Antibody substitutions at a surface of cyclopentanol dehydrogenase

A lone tyrosine is the only aromatic residue in one surface patch of bacterial cyclopentanol dehydrogenase, the target here. Around it lie small hydrophobic side chains, glycine-rich loops and several charges. The binder is an antibody Fv with a heavy and a light chain. Every structure and binding change below comes from a computer model's assessment of predicted complexes, and none is measured.

Target sequence: MGLEQDVAIAARWDEIVVEAEQRFGRLDILVNNAGVLILKPVEETTEEEWDLIFRINAKGVFLGTKAAAPALVRSGGGSIVNISSIYGIVGAPSAAAYEASKGAVRLLTKASAVDLAKYGIRVNSVHPGVIATPMTTGLLATPESTKAVLSTTILDRPGQPEEVSNVVLFLASDEASFVTGAEYVVDGGYTAQ

Starting design: VH: QVQLVQSGAEVKKPGASVKVSCKASGYTFTGYHIHWVRQAPGQGLEWMGYIRGKDHGIKYHQNFKDRVTMTRDTSISTAYMELSRLRSDDTAVYYCARPDVETGGRAFFAYWGQGTTVTVSS VL: DIVMSQSPSSLSASVGDRVTITCKSSQSIYDYLFKKNGLAWYQQKPGKSPKLLIYWASTRASGVPDRFSGSGSGTDFTLTISSLQPEDFATYYCQQTEDGVTFGQGTKLEIK

The predicted pose of the binder on its target:
Amino acid sequence: MGLEQDVAIAARWDEIVVEAEQRFGRLDILVNNAGVLILKPVEETTEEEWDLIFRINAKGVFLGTKAAAPALVRSGGGSIVNISSIYGIVGAPSAAAYEASKGAVRLLTKASAVDLAKYGIRVNSVHPGVIATPMTTGLLATPESTKAVLSTTILDRPGQPEEVSNVVLFLASDEASFVTGAEYVVDGGYTAQ
Amino acid sequence: QVQLVQSGAEVKKPGASVKVSCKASGYTFTGYHIHWVRQAPGQGLEWMGYIRGKDHGIKYHQNFKDRVTMTRDTSISTAYMELSRLRSDDTAVYYCARPDVETGGRAFFAYWGQGTTVTVSS
Amino acid sequence: DIVMSQSPSSLSASVGDRVTITCKSSQSIYDYLFKKNGLAWYQQKPGKSPKLLIYWASTRASGVPDRFSGSGSGTDFTLTISSLQPEDFATYYCQQTEDGVTFGQGTKLEIK
């Protein structure tokens, strides 16, 4: 079931959680995956671009977490997986607002894990590297641009969406029962060096 | 309809162990915590801890953490509480209990087992 | 542990009386996620399992007569029975669920 949502609207989040509980009877897992990328250096990023990126990438995660937590508690606990980025851990040129927003997601994950542990809710972040998605289509459009974005990726290729989703599935599952507040890097070794 | 049916009464000597079962029916066992509460004769209620039906999530009250083991068998929808190194002051009725969805999943016990009397005497 | 102190320990009353039982927690039991106090009231008759009466301090459980009501906030809570019936003579317990679970020591309500 797919529902259209602007993740920055708190009332819309409340509606979506109600619909999910009504349809499925419970809510066990939240994945905060919405995001936007703007490729500009800090000195060229407008206030409007900064606000857009933070509204979607950071505030959306906060609002989703807040809205879903009561439903997760009603189900006896659950798992929240927040999609950050390697650029929430390390910096790179020409993505300052994006990197700042994904760094916010990284720490918000840890804070949420602390605050929600008493409810049996685990909260973890996933930090993808360069993944072949619609967001990266332009970055991977030519051999030259592909080589540039993969320059520090040890496995020397972009990852596939399923290589990220497999980690998300683990973190969402009961096999990760002792994993909370953790950062799971899925980057082909990009940040290892 | 939700039912929690417990094993029968036990008489034990000091130093022994007791294992009380709580068989659940009328709901999806893995979706809820099972809590254990005891009541000594003429006394109030004492919470011992819980086990989550889904994933071995466990919390024990500090007074019992060194002597209690809570387990479950999802194939038969049954929770267990084992208390070891029994003392005479462990004589009590032992209840399993479950919260209701309407209570927001917090430990507001809408459903209780019938109780299992455990007597510890020499 | 959050200590739950009930008052009185026992109480004699007649059918038709209005009765209040108080419960005080050693610290706040307000749940910021649900924006409610994590307090319940239970009724227990001899030889029987406890029965949930009130949860979230003031919400009546399903099937509980409307003569039972709960109120309070912060650390101070009250169970009120507006007109006692013969079946209401029992022991009443409060319970917090904000940090683990603790019960009050109980209030025995007896017929006068």

Numbering runs sequentially along each chain and follows no antibody scheme. In the starting model, light D31, light L33 and heavy R106 gather around the tyrosine, target Y119, while light F34 rests on target P70 and V73. Heavy H33 and R52 hydrogen-bond to the backbone of target G76. Salt bridges join heavy K54 to target D174 and light E98 to target K118.

Each mutant is made from the running best and compared with it. Its substitutions carry forward only if it is predicted to bind more tightly.

1. Q: What does heavy R52S do in CDR-H2? A: Predicted binding stays about the same. Serine gives up the arginine's hydrogen bond to the backbone of target G76, and heavy H33 loses its own bond there. These bonds seem to add little on balance, perhaps because water can replace them. The running best keeps arginine.

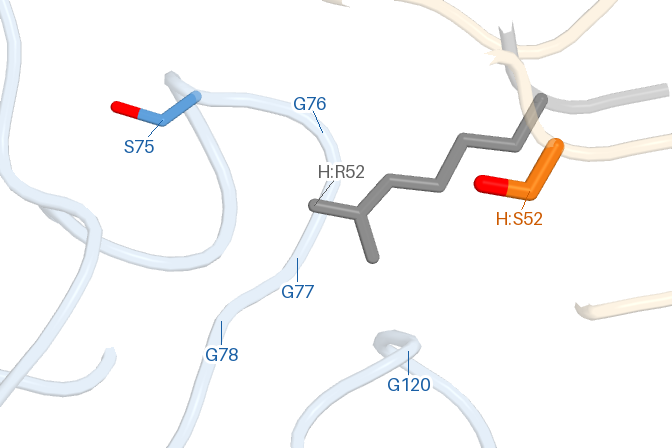
Heavy R52S, with the old side chain in gray, the new one in orange, and target S75, G76, G77, G78 and G120 in blue. Each close-up shows one of several predicted models, with close polar atoms joined by dashes; the text follows the consensus of the predictions, so the two can differ.

2. Q: How does light D31Y, in CDR-L1, fare? A: It is expected to reduce affinity. The aspartate lies against target Y119 and hydrogen-bonds to it, and a bulky ring may fit poorly where a short acceptor sits. The model cannot place this mutant reliably, so its new contacts are unknown.

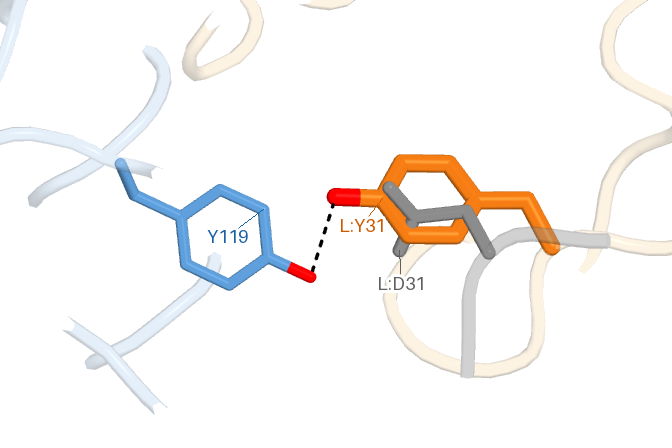
Light D31Y beside target Y119.

3. Q: What happens when heavy R52H in CDR-H2 joins light L33V in CDR-L1? A: The modelled interaction gets weaker. Beforehand, the arginine bonds to the backbone of target G76 and the leucine covers target A69, P70 and Y119. Both replacements have less reach, but with no dependable structure and two changes at once, neither can be blamed alone.

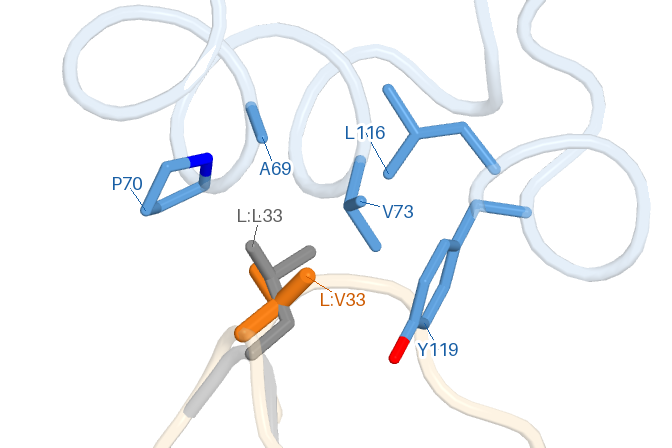
Light L33V with target A69, P70, V73, L116 and Y119.

4. Q: What about heavy G31D in CDR-H1 with heavy R106P in CDR-H3? A: This mutant is predicted to bind more weakly. The glycine only grazes target R26, S75 and G76, while the arginine leans on target Y119. Proline removes that long side chain and restricts the backbone, and aspartate adds bulk and charge. Either could matter, and the mutant's placement is too uncertain to say which.

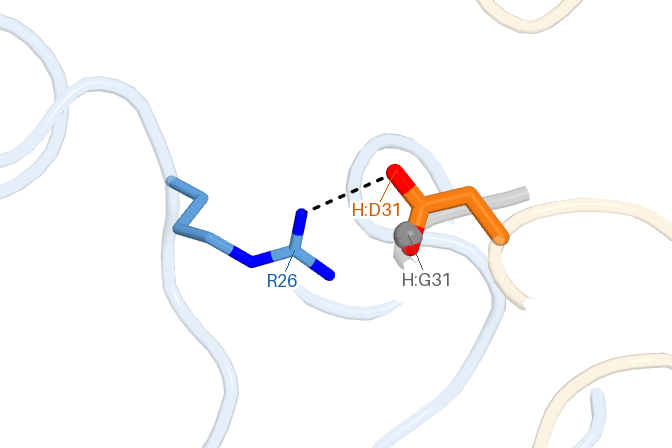
Heavy G31D near target R26.

5. Q: How does heavy G31L, in CDR-H1, affect binding? A: It is predicted to weaken binding. The glycine has hardly any contact to lose, and no trustworthy arrangement emerges for leucine, so the contacts leave this result unexplained. The starting design remains the running best.

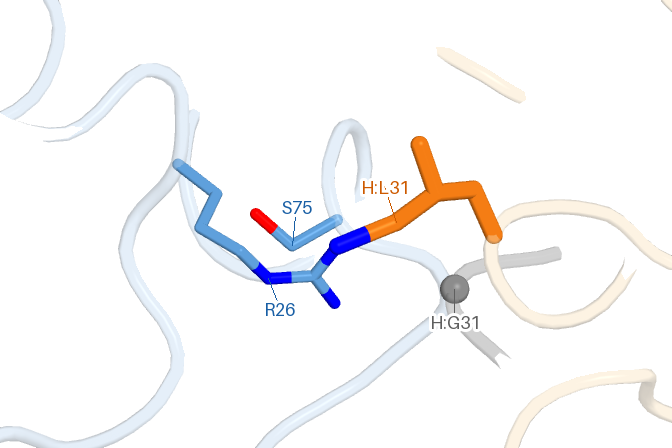
Heavy G31L alongside target R26 and S75.

6. Q: What follows from heavy G57W in CDR-H2? A: It is expected to enhance affinity. Glycine makes no lasting contact, whereas tryptophan lies against target G120 and R122. A broad, flat ring plausibly suits the exposed backbone of a glycine and the long side chain of an arginine. This mutant becomes the running best.

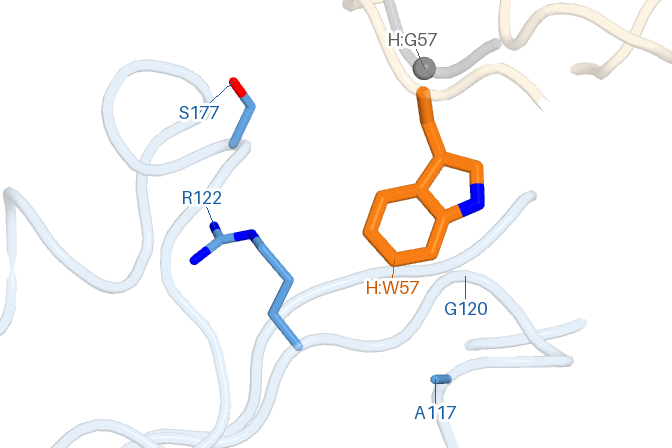
Heavy G57W with target A117, G120, R122 and S177.

7. Q: What is the effect of heavy V101R in CDR-H3? A: The modelled interaction gets stronger. Valine merely brushes target R74. Arginine forms a salt bridge with target E21, hydrogen-bonds to target S75 and the backbones of G25 and R74, and lies along target R26 and R74. Heavy R106 also gains contact with target V73. The new interactions apparently outweigh repulsion from the neighboring target arginines, and heavy R101 carries forward.

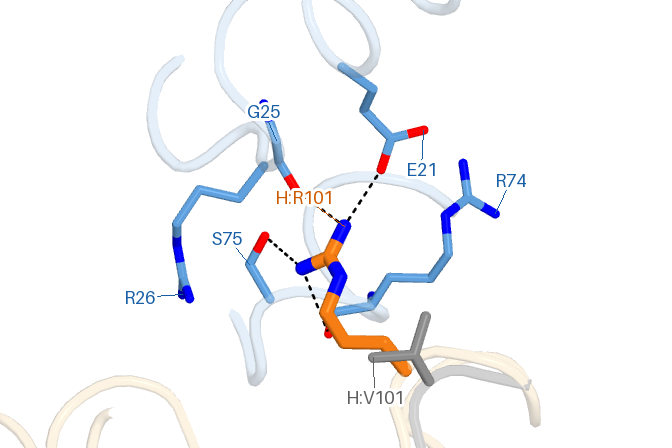
Heavy V101R among target E21, G25, R26, R74 and S75.

8. Q: How does light F34I, in CDR-L1, compare? A: It is predicted to bind much more weakly. Isoleucine touches target P70 and V73 just as phenylalanine does, so the contact partners do not explain the drop. Aromatic rings often stack well against proline, and a branched side chain may fail to reproduce that fit.

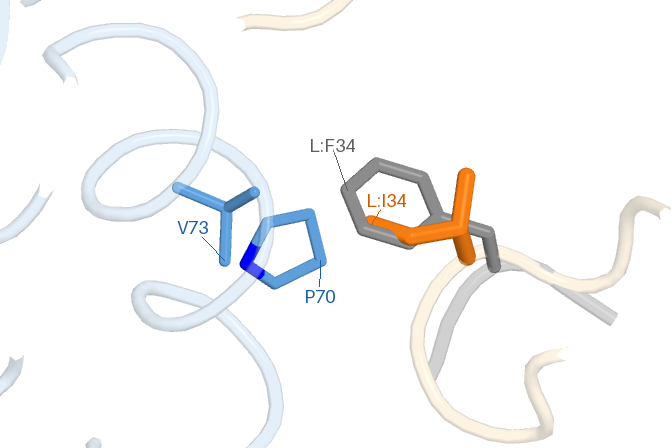
Light F34I next to target P70 and V73.

9. Q: What do heavy W57N in CDR-H2 and light L33F in CDR-L1 do together? A: They are expected to reduce affinity sharply. In the running best, the tryptophan covers target A117, G120 and R122, and the leucine meets target A69, P70 and Y119. The mutant has no reliable docked structure. Lost surface at the first site, crowding at the second, or both could be responsible.

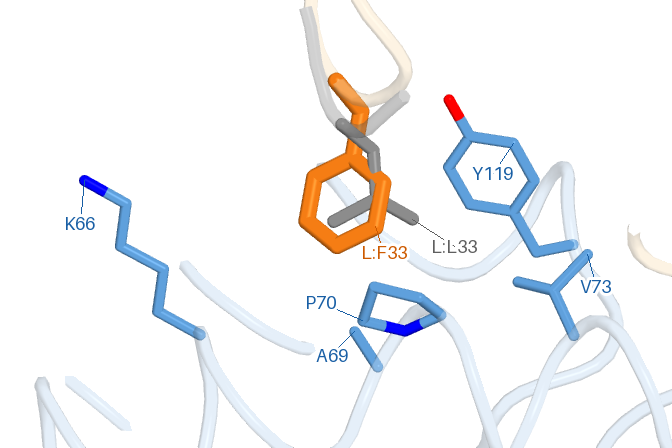
Light L33F with target K66, A69, P70, V73 and Y119.

10. Q: What comes of pairing heavy R101K in CDR-H3 with light D31S in CDR-L1? A: The modelled interaction gets far weaker. Lysine still touches target R74 and bonds to the backbone of target G25, but loses the arginine's other hydrogen bonds and its salt bridge with target E21. Serine lets go of target Y119. Elsewhere, light E98 loses its bridge to target K118, and heavy R106 parts from target V73. Positive charge alone seems insufficient to preserve the arginine's contacts, though either substitution could drive the outcome.

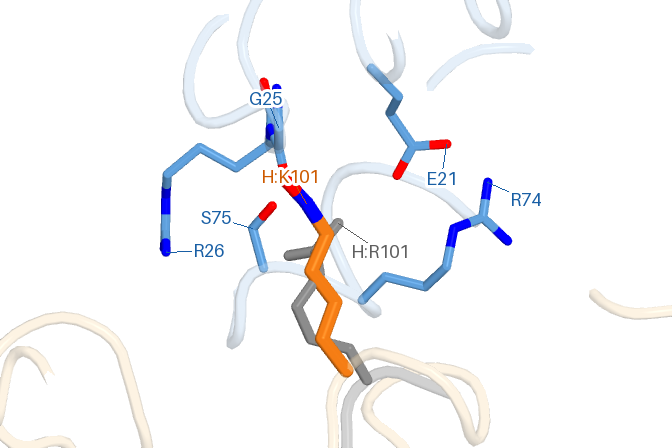
Heavy R101K amid target E21, G25, R26, R74 and S75.

11. Q: What does heavy G31Y do in CDR-H1? A: It is predicted to strengthen binding. Where glycine only skims target R26 and S75, tyrosine settles against R26. Aromatic faces pair well with arginine's flat, charged tip, which may explain why tyrosine helps where leucine, in an earlier background, does not. Heavy Y31 joins the running best.

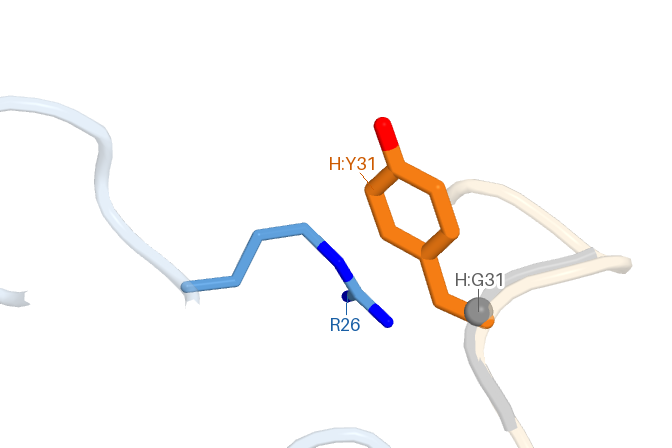
Heavy G31Y beside target R26.

12. Q: How does heavy G104A, in CDR-H3, fare? A: The mutant is predicted to bind more weakly. Glycine lightly touches target V73 and R74, and alanine extends that faint contact to target S75 and G76. Heavy G105 gains a backbone hydrogen bond with target V73, but heavy R101 loses its bridge to target E21 and its bond to target G25, while moving away from the charge of target R26. The added methyl group seems to shift the loop at a net cost.

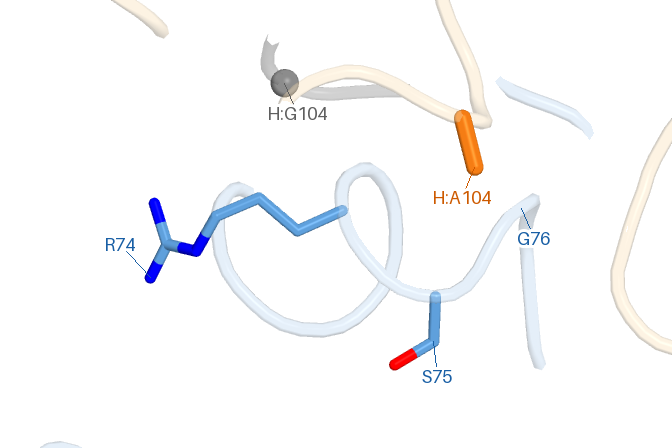
Heavy G104A near target R74, S75 and G76, with the old binder overlaid on the new pose.

13. Q: What happens with heavy G104D in CDR-H3 plus light L33V in CDR-L1? A: The pair is expected to enhance affinity. Aspartate turns glycine's glancing contact into close packing and a salt bridge with target R74. Valine keeps the leucine's partners, target A69, P70 and Y119. The new charge pair is a plausible cause, but neither substitution is tested alone, so the gain belongs to the pair. Both carry forward.

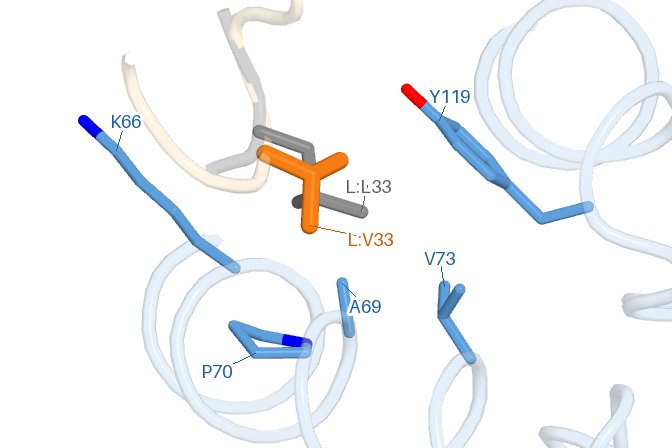
Light L33V with target K66, A69, P70, V73 and Y119.

14. Q: What is the effect of heavy R101N in CDR-H3? A: It is predicted to weaken binding. In the running best, arginine bridges to target E21 and lies along target R26 and R74. Asparagine keeps only a faint touch on R74. It removes the like-charge repulsion, but is probably too short, and lacks the charge, to replace what arginine supplies.

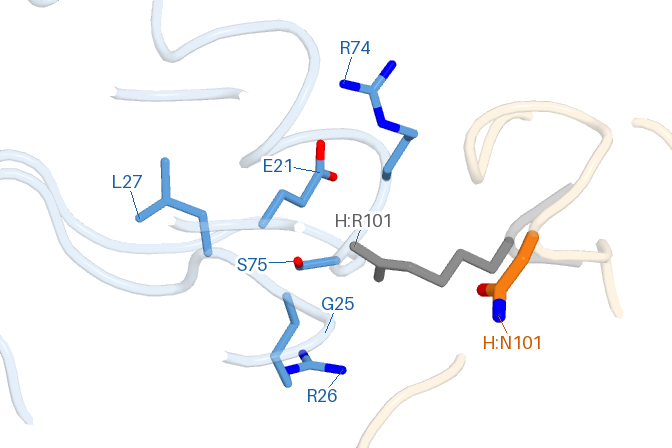
Heavy R101N with target E21, G25, R26, L27, R74 and S75.

15. Q: How does heavy Y31W, in CDR-H1, compare? A: Expected affinity is essentially unchanged. Tryptophan rests on target R26 as tyrosine does, and heavy H33 gains packing against target G76. Either ring appears able to serve this arginine, with no clear reward for the larger one. The running best keeps tyrosine.

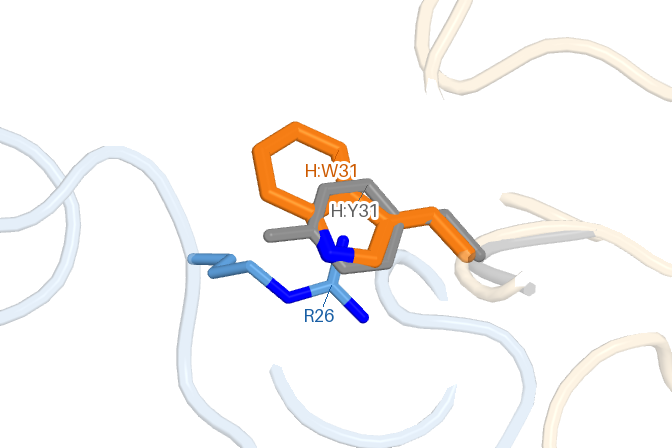
Heavy Y31W next to target R26.

16. Q: What about heavy R101I in CDR-H3 with light F34Y in CDR-L1? A: This mutant is predicted to bind far more weakly. Isoleucine cannot form the arginine's salt bridge with target E21, and tyrosine adds a polar hydroxyl to a ring that sits on nonpolar target P70 and V73. Both are possible costs, but the model settles on no convincing complex and their shares are unknown.

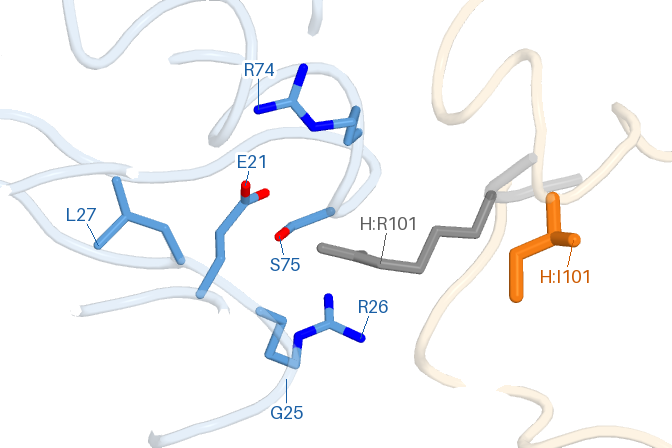
Heavy R101I among target E21, G25, R26, L27, R74 and S75.

17. Q: What do heavy W57S in CDR-H2 and heavy D104E in CDR-H3 do together? A: They are expected to reduce affinity greatly. Serine loses the tryptophan's hold on target G120 and R122, while glutamate retains the packing and salt bridge with target R74. Heavy H33 also loses its bond to target G76, heavy R101 its packing against target R26, and heavy R106 its contact with target V73. The missing ring is a likely contributor, though the longer acid may also disturb its loop.

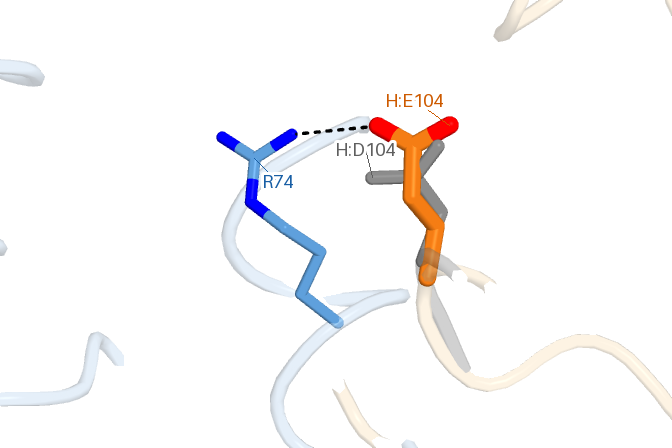
Heavy D104E beside target R74.

The overall best is mutant 13, which carries heavy G31Y, G57W, V101R and G104D together with light L33V. It is predicted to bind much more tightly than the starting design, and its interface is modelled with confidence.

Final design: VH: QVQLVQSGAEVKKPGASVKVSCKASGYTFTYYHIHWVRQAPGQGLEWMGYIRGKDHWIKYHQNFKDRVTMTRDTSISTAYMELSRLRSDDTAVYYCARPDRETDGRAFFAYWGQGTTVTVSS VL: DIVMSQSPSSLSASVGDRVTITCKSSQSIYDYVFKKNGLAWYQQKPGKSPKLLIYWASTRASGVPDRFSGSGSGTDFTLTISSLQPEDFATYYCQQTEDGVTFGQGTKLEIK

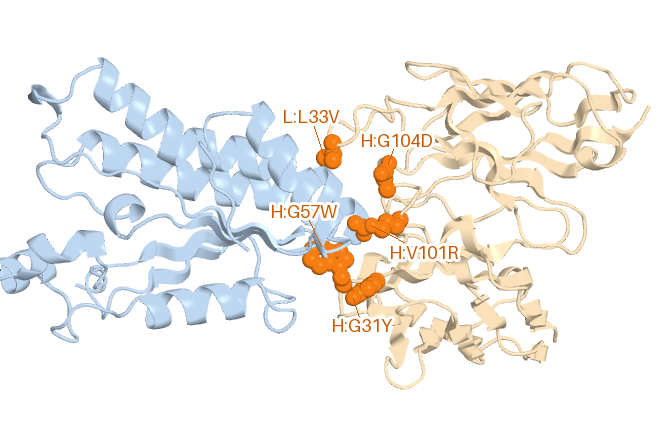
The whole final complex, with the target in pale blue, the binder in pale orange, and side chains that differ from the start as orange spheres.

What does this target want from a binder? The predictions favor aromatic rings at three places: tyrosine or tryptophan at heavy 31 against target R26, tryptophan at heavy 57 over target G120 and R122, and phenylalanine at light 34 on target P70 and V73. In CDR-H3 they favor arginine at heavy 101, reaching past the target's own arginines to E21. Aspartate at heavy 104, facing target R74, is favored in combination with valine at light 33. Around target Y119, the preferred designs keep a short hydrogen-bonding aspartate at light 31, an aliphatic leucine or valine at light 33, and arginine at heavy 106, although that arginine is never varied alone. Heavy 52 appears less demanding, since serine does about as well as arginine.

The predictions argue against isoleucine at light 34 most strongly among single substitutions, and also against tyrosine at light 31, leucine at heavy 31, asparagine at heavy 101 and alanine at heavy 104. Both mutants that shrink heavy W57 are predicted to bind far more weakly, though each carries a second change. Overall, the model favors flat rings and charges long enough to reach their partners, and hydrophobic bulk alone does not appear to substitute for either.